The target is a 3'5'-cyclic nucleotide phosphodiesterase from Haematococcus lacustris, possibly a single domain of it.

Target sequence: MQLNGSRPSGGSDPKSMRNSPHNTSEGSGAHKIVDDDQRSLVLQVALKCADLGHLASPRAVHKKWVCYLEEEFFRQGDREKANALSVSPLMDREKNGITKSQVGFFDIVALPLFQSFAQAFHDATPMLDAVKDNYQMWREEVGAGHR

Starting minibinder sequence: MENIAEIFLKLLQKFEEKKEEVEKKLEEIEEDEDVDEDDKAEVFFIFYYLALLTPRLRELAEKFKEKEEKEKQ

Here is the predicted structure of the unmutated complex.
């Protein structure tokens, strides 16, 4: 069973105060989205940053989210054991889970994503700073774990 | 100063290249009992997220790049 893209955001849309007589130059960011393809690209990247927004949350919130994801993986491994299957990587709760993989994930995925986003939208720099702080937290934990 | 689309096109190209690299690596190490489980886990987790991020964005980025080239030519 596969349900992809069945999560409409469902976010409440504020309201349409459009056609306000003015206030056309609000943000200091460049908002020259020149066509629909560029707009779609920008929106998709912004949506991915929002979907991964927990990476920019305070350390305790971020760790809790990682723990929830790790448990989801472990529950899949439990189902594999119950069906006499080999347990997939990361999914054996008696072994290491995704917590050990966070430094590499930040290096390859999280930091480049949010660095590019903050480069494009300077006002997102606080998100990037928070992602860097979580990255440093994971690096400290890996170092401490090997002592 | 780079425009926003160019910034994101570079990011997506980097992600796509890395996705191909880690997919090949995952295939090489998946059944190899001599490979450290932490290395397998890291490669799998990275691939999982690259596979989630790249397909839709790559399609849009390629359409934008083609349109840009037509307008210059």
């Amino acid at each position: 069973m596969q349900l992809n893209g069945s999560r409409p955001s469902g976010g409440s849309d504020p309201k349409s105060m459009r056609n306000s007589p003015h206030n056309t130059s609000e943000g200091s960011g460049a908002h020259k989205i020149v066509d629909d393809d560029q707009r779609s690209l920008v929106l998709q990247v912004a949506l991915k940053c929002a979907d991964l927004g927990h990476l920019a949350s305070p350390r305790a919130v971020h760790k809790k989210w990682v723990c929830y994801l790790e448990e989801e993986f472990f529950r899949q491994g439990d189902r594999e054991k119950a069906n006499a299957l080999s347990v997939s990587p990361l999914m054996d709760r008696e072994k290491n889970g995704i917590t050990k993989s966070q430094v590499g994930f930040f290096d390859i995925v999280a930091l480049p994503l949010f660095q590019s986003f903050a480069q494009a939208f300077h006002d997102a720099t606080p998100m990037l700073d928070a992602v860097k702080d979580n990255y440093q937290m994971w690096r400290e934990e890996v170092g401490a774990g090997h002592r | 100063m780079e425009n926003i689309a160019e910034i994101f096109l570079k990011l997506l190209q980097k992600f796509e290249e890395k996705k191909e690299e880690v997919e090949k690596k995952l295939e090489e190490i998946e059944e190899d009992e001599d490979v450290d489980e932490d290395d397998k886990a890291e490669v799998f987790f990275i691939f999982y997220y690259l596979a989630l991020l790249t397909p839709r964005l790559r399609e849009l980025a390629e359409k934008f790049k083609e349109k840009e080239e037509k307008e210059k030519q």

All structures and outcomes here are a model's predictions, unverified by experiment.

## L11A

With L11A, is the binder predicted to become less sticky than its parent, the best design so far?

Result: Yes, far less sticky. Binder L11, in helix 1, rests against target P112, L113 and S116. With alanine, the model cannot place the binder reliably, probably because a methyl group cannot fill this largely nonpolar patch.

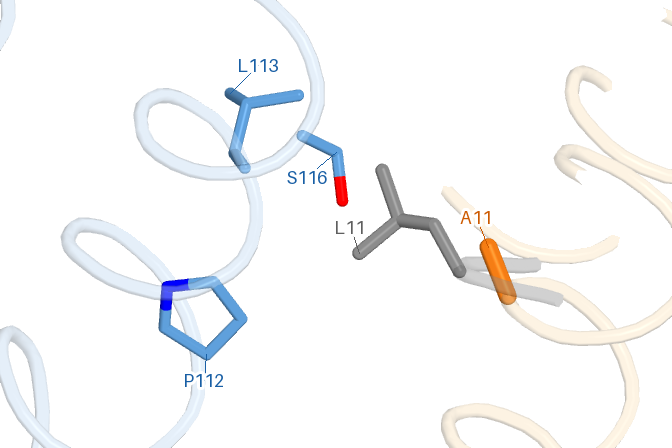
L11A laid onto the parent's pose near target P112, L113 and S116, with the old side chain gray, the new orange and target residues blue. Here and below, any dashes link polar atoms that lie close in one sampled model; the text goes by what most predictions agree on, which may be fewer bonds.

## F64N

How would you characterise the predicted outcome of F64N?

Result: Essentially unchanged binding. Binder F64, in helix 2, leans on target Q38, which asparagine only grazes. Binder R56 also loses target Q44. The aromatic ring seems dispensable, and the parent stays.

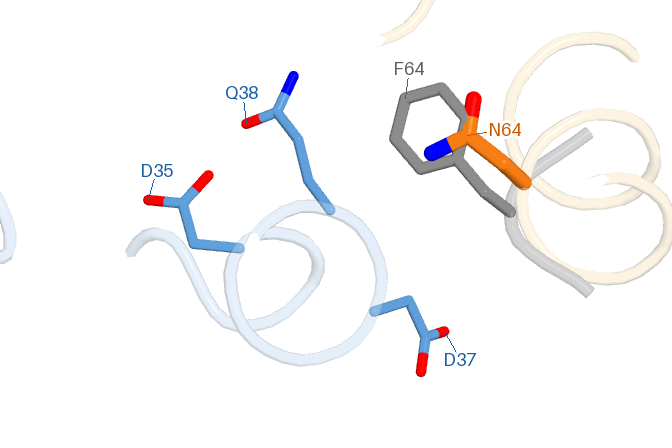
F64N with target D35, D37 and Q38.

## L50K

Should we expect L50K to leave binding intact, or change it?

Result: It is predicted to leave it about intact. Binder L50 touches target V109, whereas lysine finds no lasting partner. The binder shifts, losing some contacts but gaining others, including a salt bridge from its D34 to target K95. These may offset each other, and leucine stays.

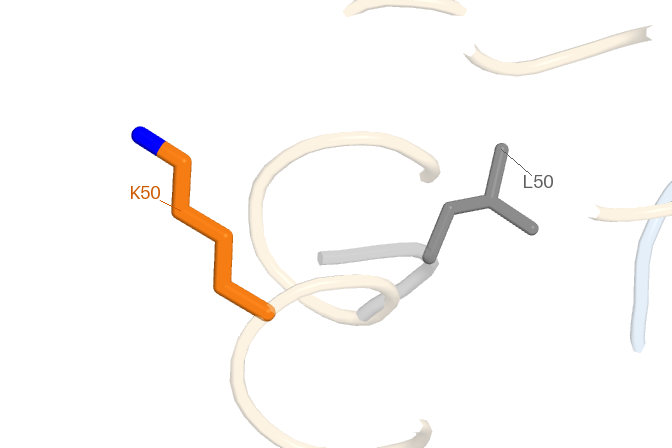
L50K, with the old binder laid onto the new pose.

## R56Q

Assume R56Q is introduced. Is binding predicted to drop?

Result: No, it is predicted to rise. Binder R56, in helix 2, lies against target Q44, while glutamine hydrogen-bonds to target K48. A neutral hydrogen-bond acceptor plausibly suits that lysine better than another positive charge. Binder F64 also gains target L41. This variant becomes the parent.

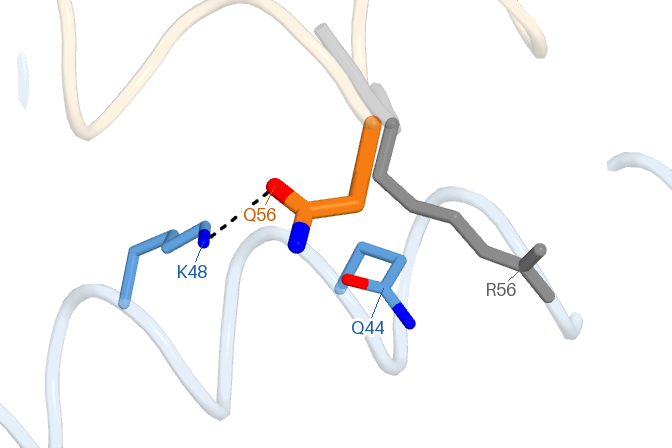
R56Q with target Q44 and K48.

## A41R/F45K/Y49F

Which is predicted to bind more tightly, A41R/F45K/Y49F or the parent?

Result: The parent, by far. Along helix 2, A41 touches target L90, F45 nestles among target F73, L90, I98, S101 and F105, and Y49 meets target L52 and F105. The variant has no dependable pose. Positive charges on this greasy surface are a likely cause, though no mutation is isolated.

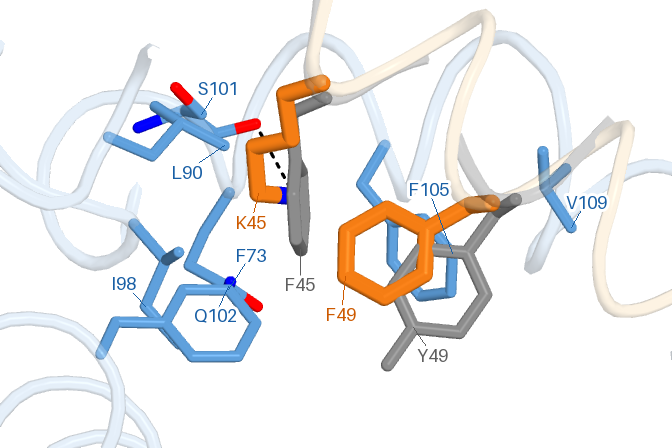
F45K and Y49F with target F73, L90, I98, S101, Q102, F105 and V109.

## L52V

Is L52V a predicted improvement or regression in binding?

Result: Neither; it performs on par. Binder L52 only brushes target K48, and the shorter valine makes no stable contact, so there seems little to lose. The pose moves and binder F8 leaves target V45. The parent is kept.

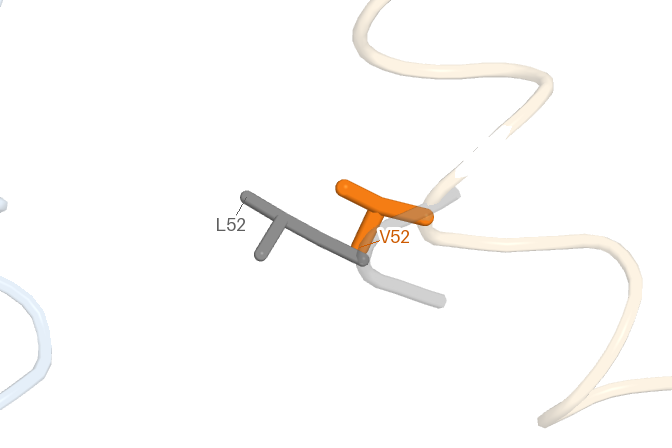
L52V in close-up.

## L11E

With L11E, does the modelled binder become less sticky?

Result: Yes, it is predicted to be much less sticky. Glutamate replaces the leucine against target P112, L113 and S116, and no reliable pose emerges. Together with L11A, this suggests the site needs both bulk and nonpolar character.

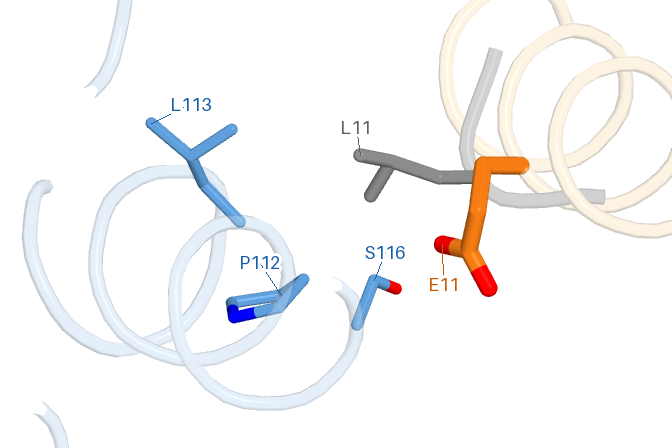
L11E laid onto the parent's pose near target P112, L113 and S116.

## K18E/D38Y/I46L

What is the predicted binding outcome of K18E/D38Y/I46L?

Result: Severely impaired binding. Binder position 18 still touches target I108. Y38 keeps touching target N96 and K100, but trades aspartate's hydrogen bond to N96 for one to the K100 backbone. Position 46 keeps target I108 and exchanges G104 for F105, while binder Y49 loses target L52. These modest changes do not explain so large a fall.

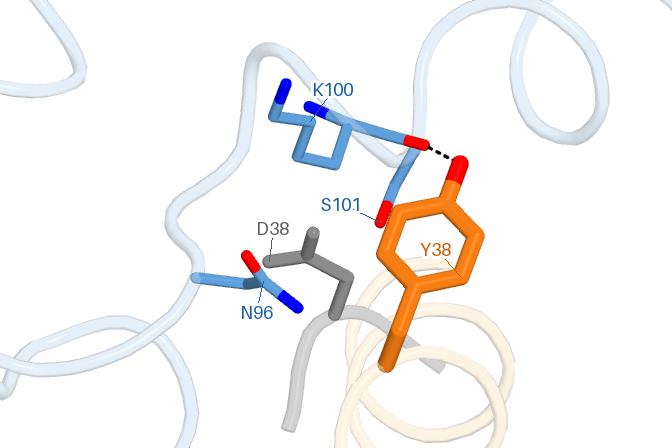
D38Y with target N96, K100 and S101.

## F8V/E42L/L57T

Would you expect F8V/E42L/L57T to preserve binding or alter it?

Result: Predicted binding changes greatly for the worse. Binder F8 fills a pocket of target L41, V42, V45, S116, F117, A120 and F121. Binder E42 hydrogen-bonds to the target's G104 backbone, and L57 skims target L41, Q44 and V45. The variant cannot be placed with confidence. Shrinking F8 is a natural suspect, but the other mutations may contribute.

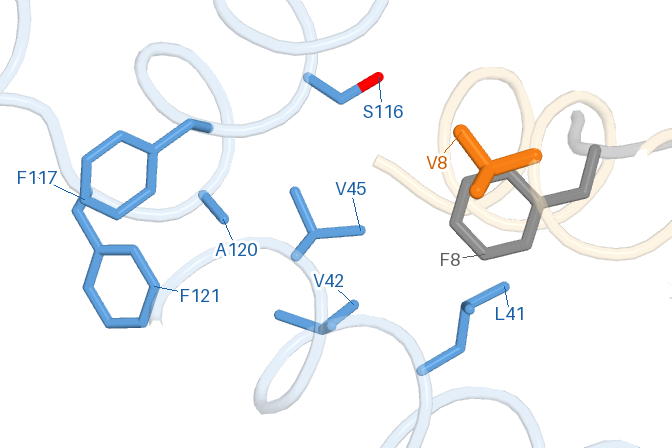
F8V with target L41, V42, V45, S116, F117, A120 and F121.

## E37L

Suppose E37L is made. Is binding predicted to fall?

Result: Yes, a drop is predicted. Binder E37 just reaches target K95. Leucine sits against that lysine but lacks a complementary charge. Despite gains elsewhere, binder F44 loses target L90 and binder F45 loses target F73. Lost attraction or looser packing could be responsible.

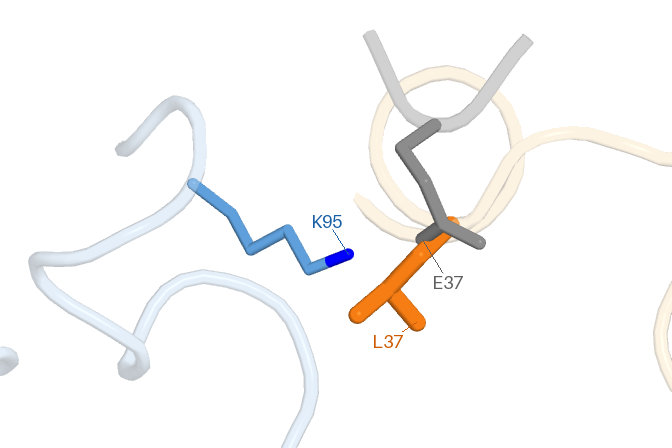
E37L with target K95.

## F45L/I46A/L60M

Compare F45L/I46A/L60M with the parent: which is predicted to hold the target more tightly?

Result: Neither; they look equivalent. Binder L45 keeps phenylalanine's partners except target F73, and A46 keeps target I108 but not G104. Position 60 moves from target S40, L41 and Q44 to V42. The pose shifts and binder Q56 loses its hydrogen bond. These nonpolar replacements appear tolerated together, but are not carried forward.

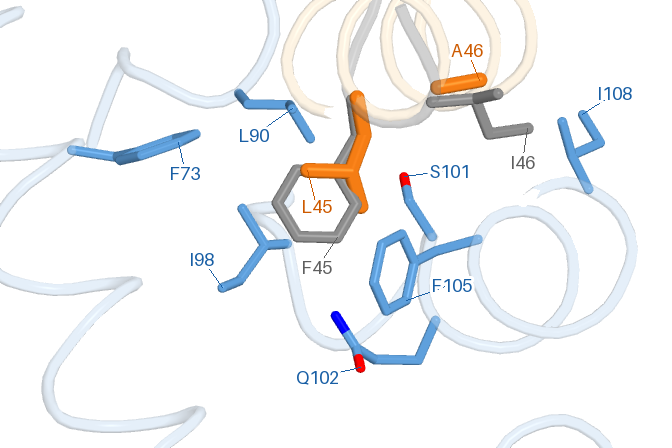
F45L and I46A with target F73, L90, I98, S101, Q102, F105 and I108.

## I4P/Y49A/F64L

In predicted binding, is I4P/Y49A/F64L a step forward or back?

Result: A step forward. Binder P4 retains target A120 and F121, and proline often suits the start of a helix. A49 keeps target F105 and trades L52 for V109, while L64 retains target D37, Q38 and L41. Smaller side chains may let the helices settle better, though no single mutation can be credited. All three enter the parent.

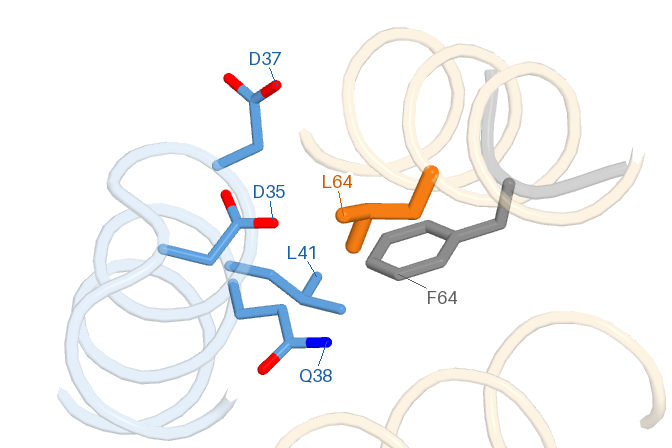
F64L with target D35, D37, Q38 and L41.

## K67I

Does K67I make the binder less sticky in the prediction?

Result: No, about equally sticky. Binder K67 forms salt bridges with target D35 and D37, whereas isoleucine meets target L41. In the shifted pose, binder L53 gains target L52 and L113, but binder F8 loses L41 and V42. The trades may balance, and lysine stays.

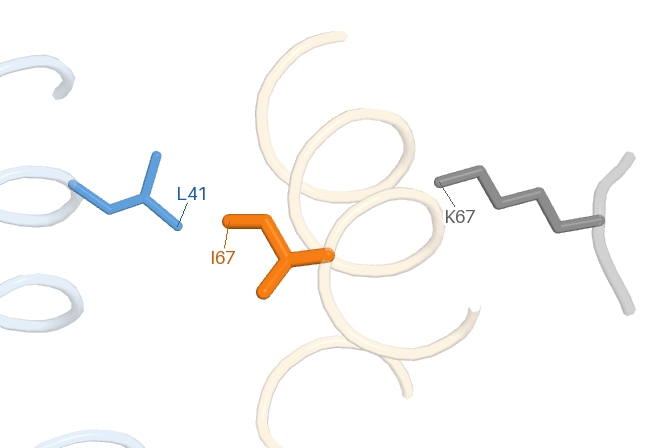
K67I near target L41, with the old binder laid onto the new pose.

## L52F

How would you describe predicted binding with L52F?

Result: Much as before. Where leucine scarcely reaches target K48, phenylalanine meets target C49 and A50. The binder shifts, however, and its F8 loses target L41 and V45, perhaps cancelling the gain. Leucine is retained.

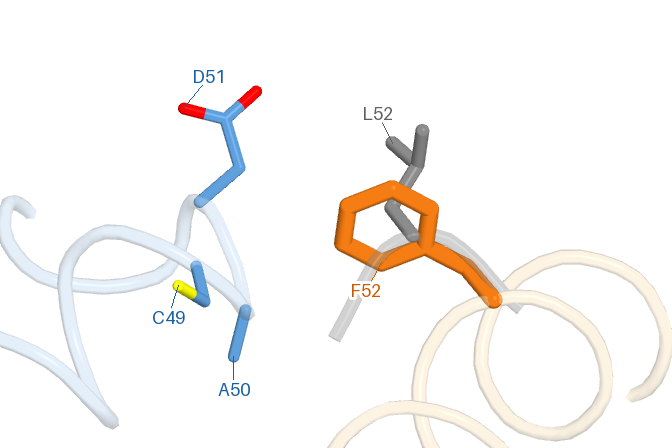
L52F with target C49, A50 and D51.

## K14Y

Should K14Y be expected to leave binding intact, or change it?

Result: It changes predicted binding for the better. Binder K14, in helix 1, has no consistent partner. Tyrosine lies against target P112 and hydrogen-bonds to the target's I108 backbone, although binder F15 gives up P112. A ring to cover proline and a hydroxyl to reach the backbone plausibly explain the gain. This variant becomes the parent.

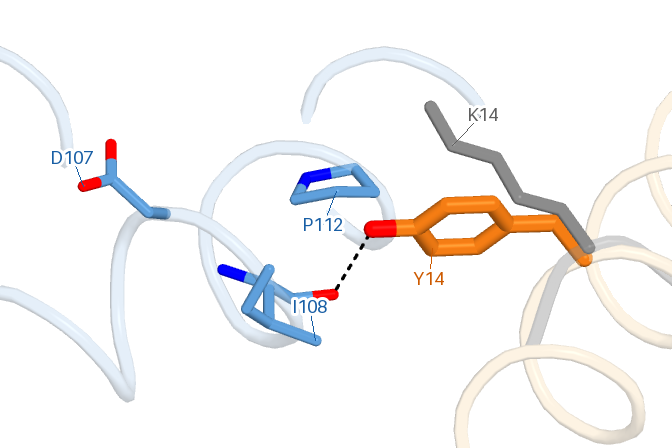
K14Y with target D107, I108 and P112.

## D38I

If D38I is introduced, is binding predicted to drop?

Result: No, it is predicted to stay about level. Binder D38 hydrogen-bonds to target N96, which isoleucine can only lean on. Binder E42 also loses a backbone hydrogen bond to target S101. Neither bond seems essential, but aspartate stays.

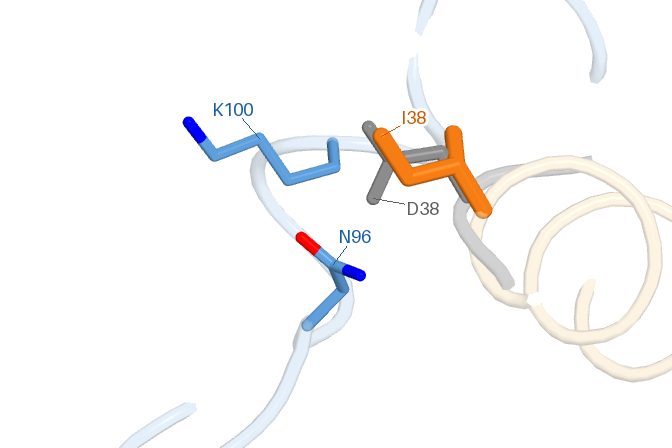
D38I with target N96 and K100.

## L50F

Which has the tighter predicted binding, L50F or the parent?

Result: Neither stands out. Phenylalanine keeps leucine's contact with target V109 and adds I108, while binder F15 loses V109. With lysine also tolerated, position 50 appears permissive. The parent is unchanged.

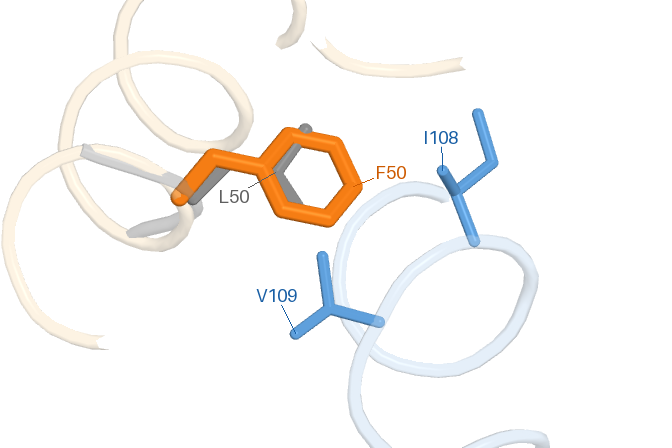
L50F with target I108 and V109.

## P4Y

Is P4Y an improvement or a regression in modelled binding?

Result: A regression. Tyrosine keeps proline's contacts with target A120 and F121 and adds Q38. But the pose shifts: binder A5 loses Q38, and binder F8 and L9 lose target L41. The bulky ring may push helix 1 out of place.

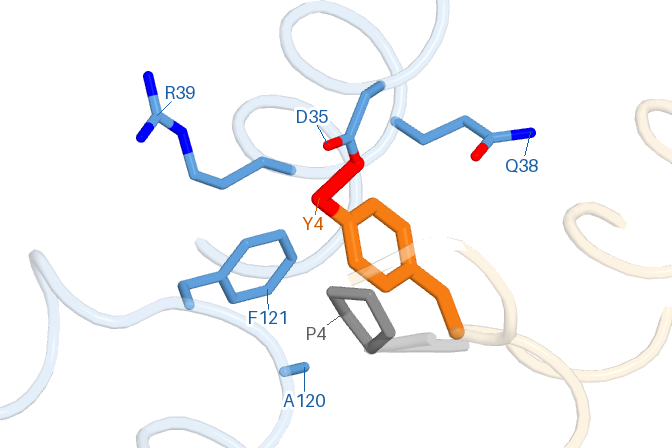
P4Y near target D35, Q38, R39, A120 and F121, with the old binder laid onto the new pose.

## Y14K/F44V/F45Y

With Y14K/F44V/F45Y, is the binder predicted to become less sticky?

Result: Yes, less sticky. Binder K14 loses tyrosine's hydrogen bond to target I108 and hardly reaches P112. V44 still touches target P89 and L90, and Y45 still meets target L90, I98, S101 and F105. Undoing K14Y probably contributes, though the other mutations may too.

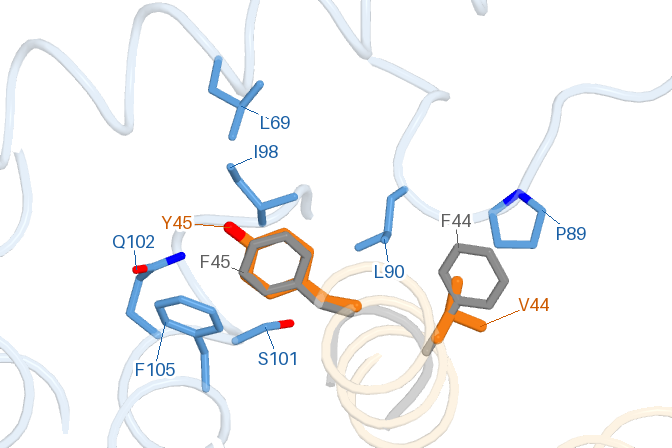
F45Y and F44V with target L69, P89, L90, I98, S101, Q102 and F105.

## What the target wants

The best design carries I4P/K14Y/Y49A/R56Q/F64L and is predicted to bind far better than the starting one.

Final sequence: MENPAEIFLKLLQYFEEKKEEVEKKLEEIEEDEDVDEDDKAEVFFIFYALALLTPQLRELAEKLKEKEEKEKQ

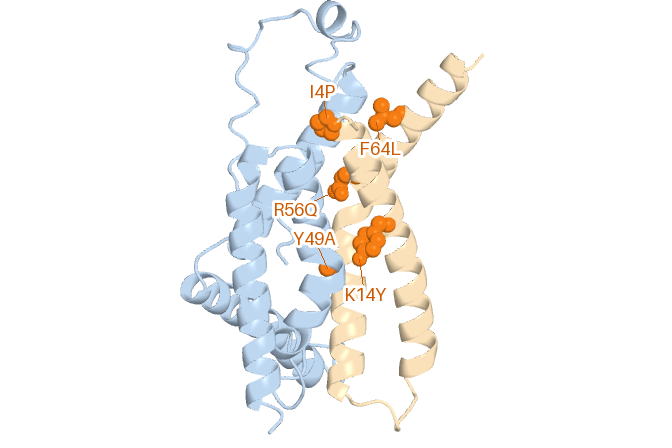
The final complex, with the target pale blue, the binder pale orange and side chains that differ from the start as orange spheres.

On binder helix 1, the predictions favor leucine at 11 against target P112, L113 and S116, and tyrosine at 14 to cover P112 and bond to the I108 backbone. They also support keeping F8 in the pocket between target L41 and F121, though it is never mutated alone.

On helix 2, they favor neutral glutamine at 56 facing target K48, and glutamate over leucine at 37 near target K95. Position 45 appears to suit phenylalanine or leucine among target L90, I98 and F105, while alanine at 49 and leucine at 64 do well alongside proline at 4. Binder positions 50, 52 and 67 look forgiving.

The predictions argue against a tiny or acidic side chain at 11, a bulky ring at 4 and, less certainly, positive charges at 41 and 45.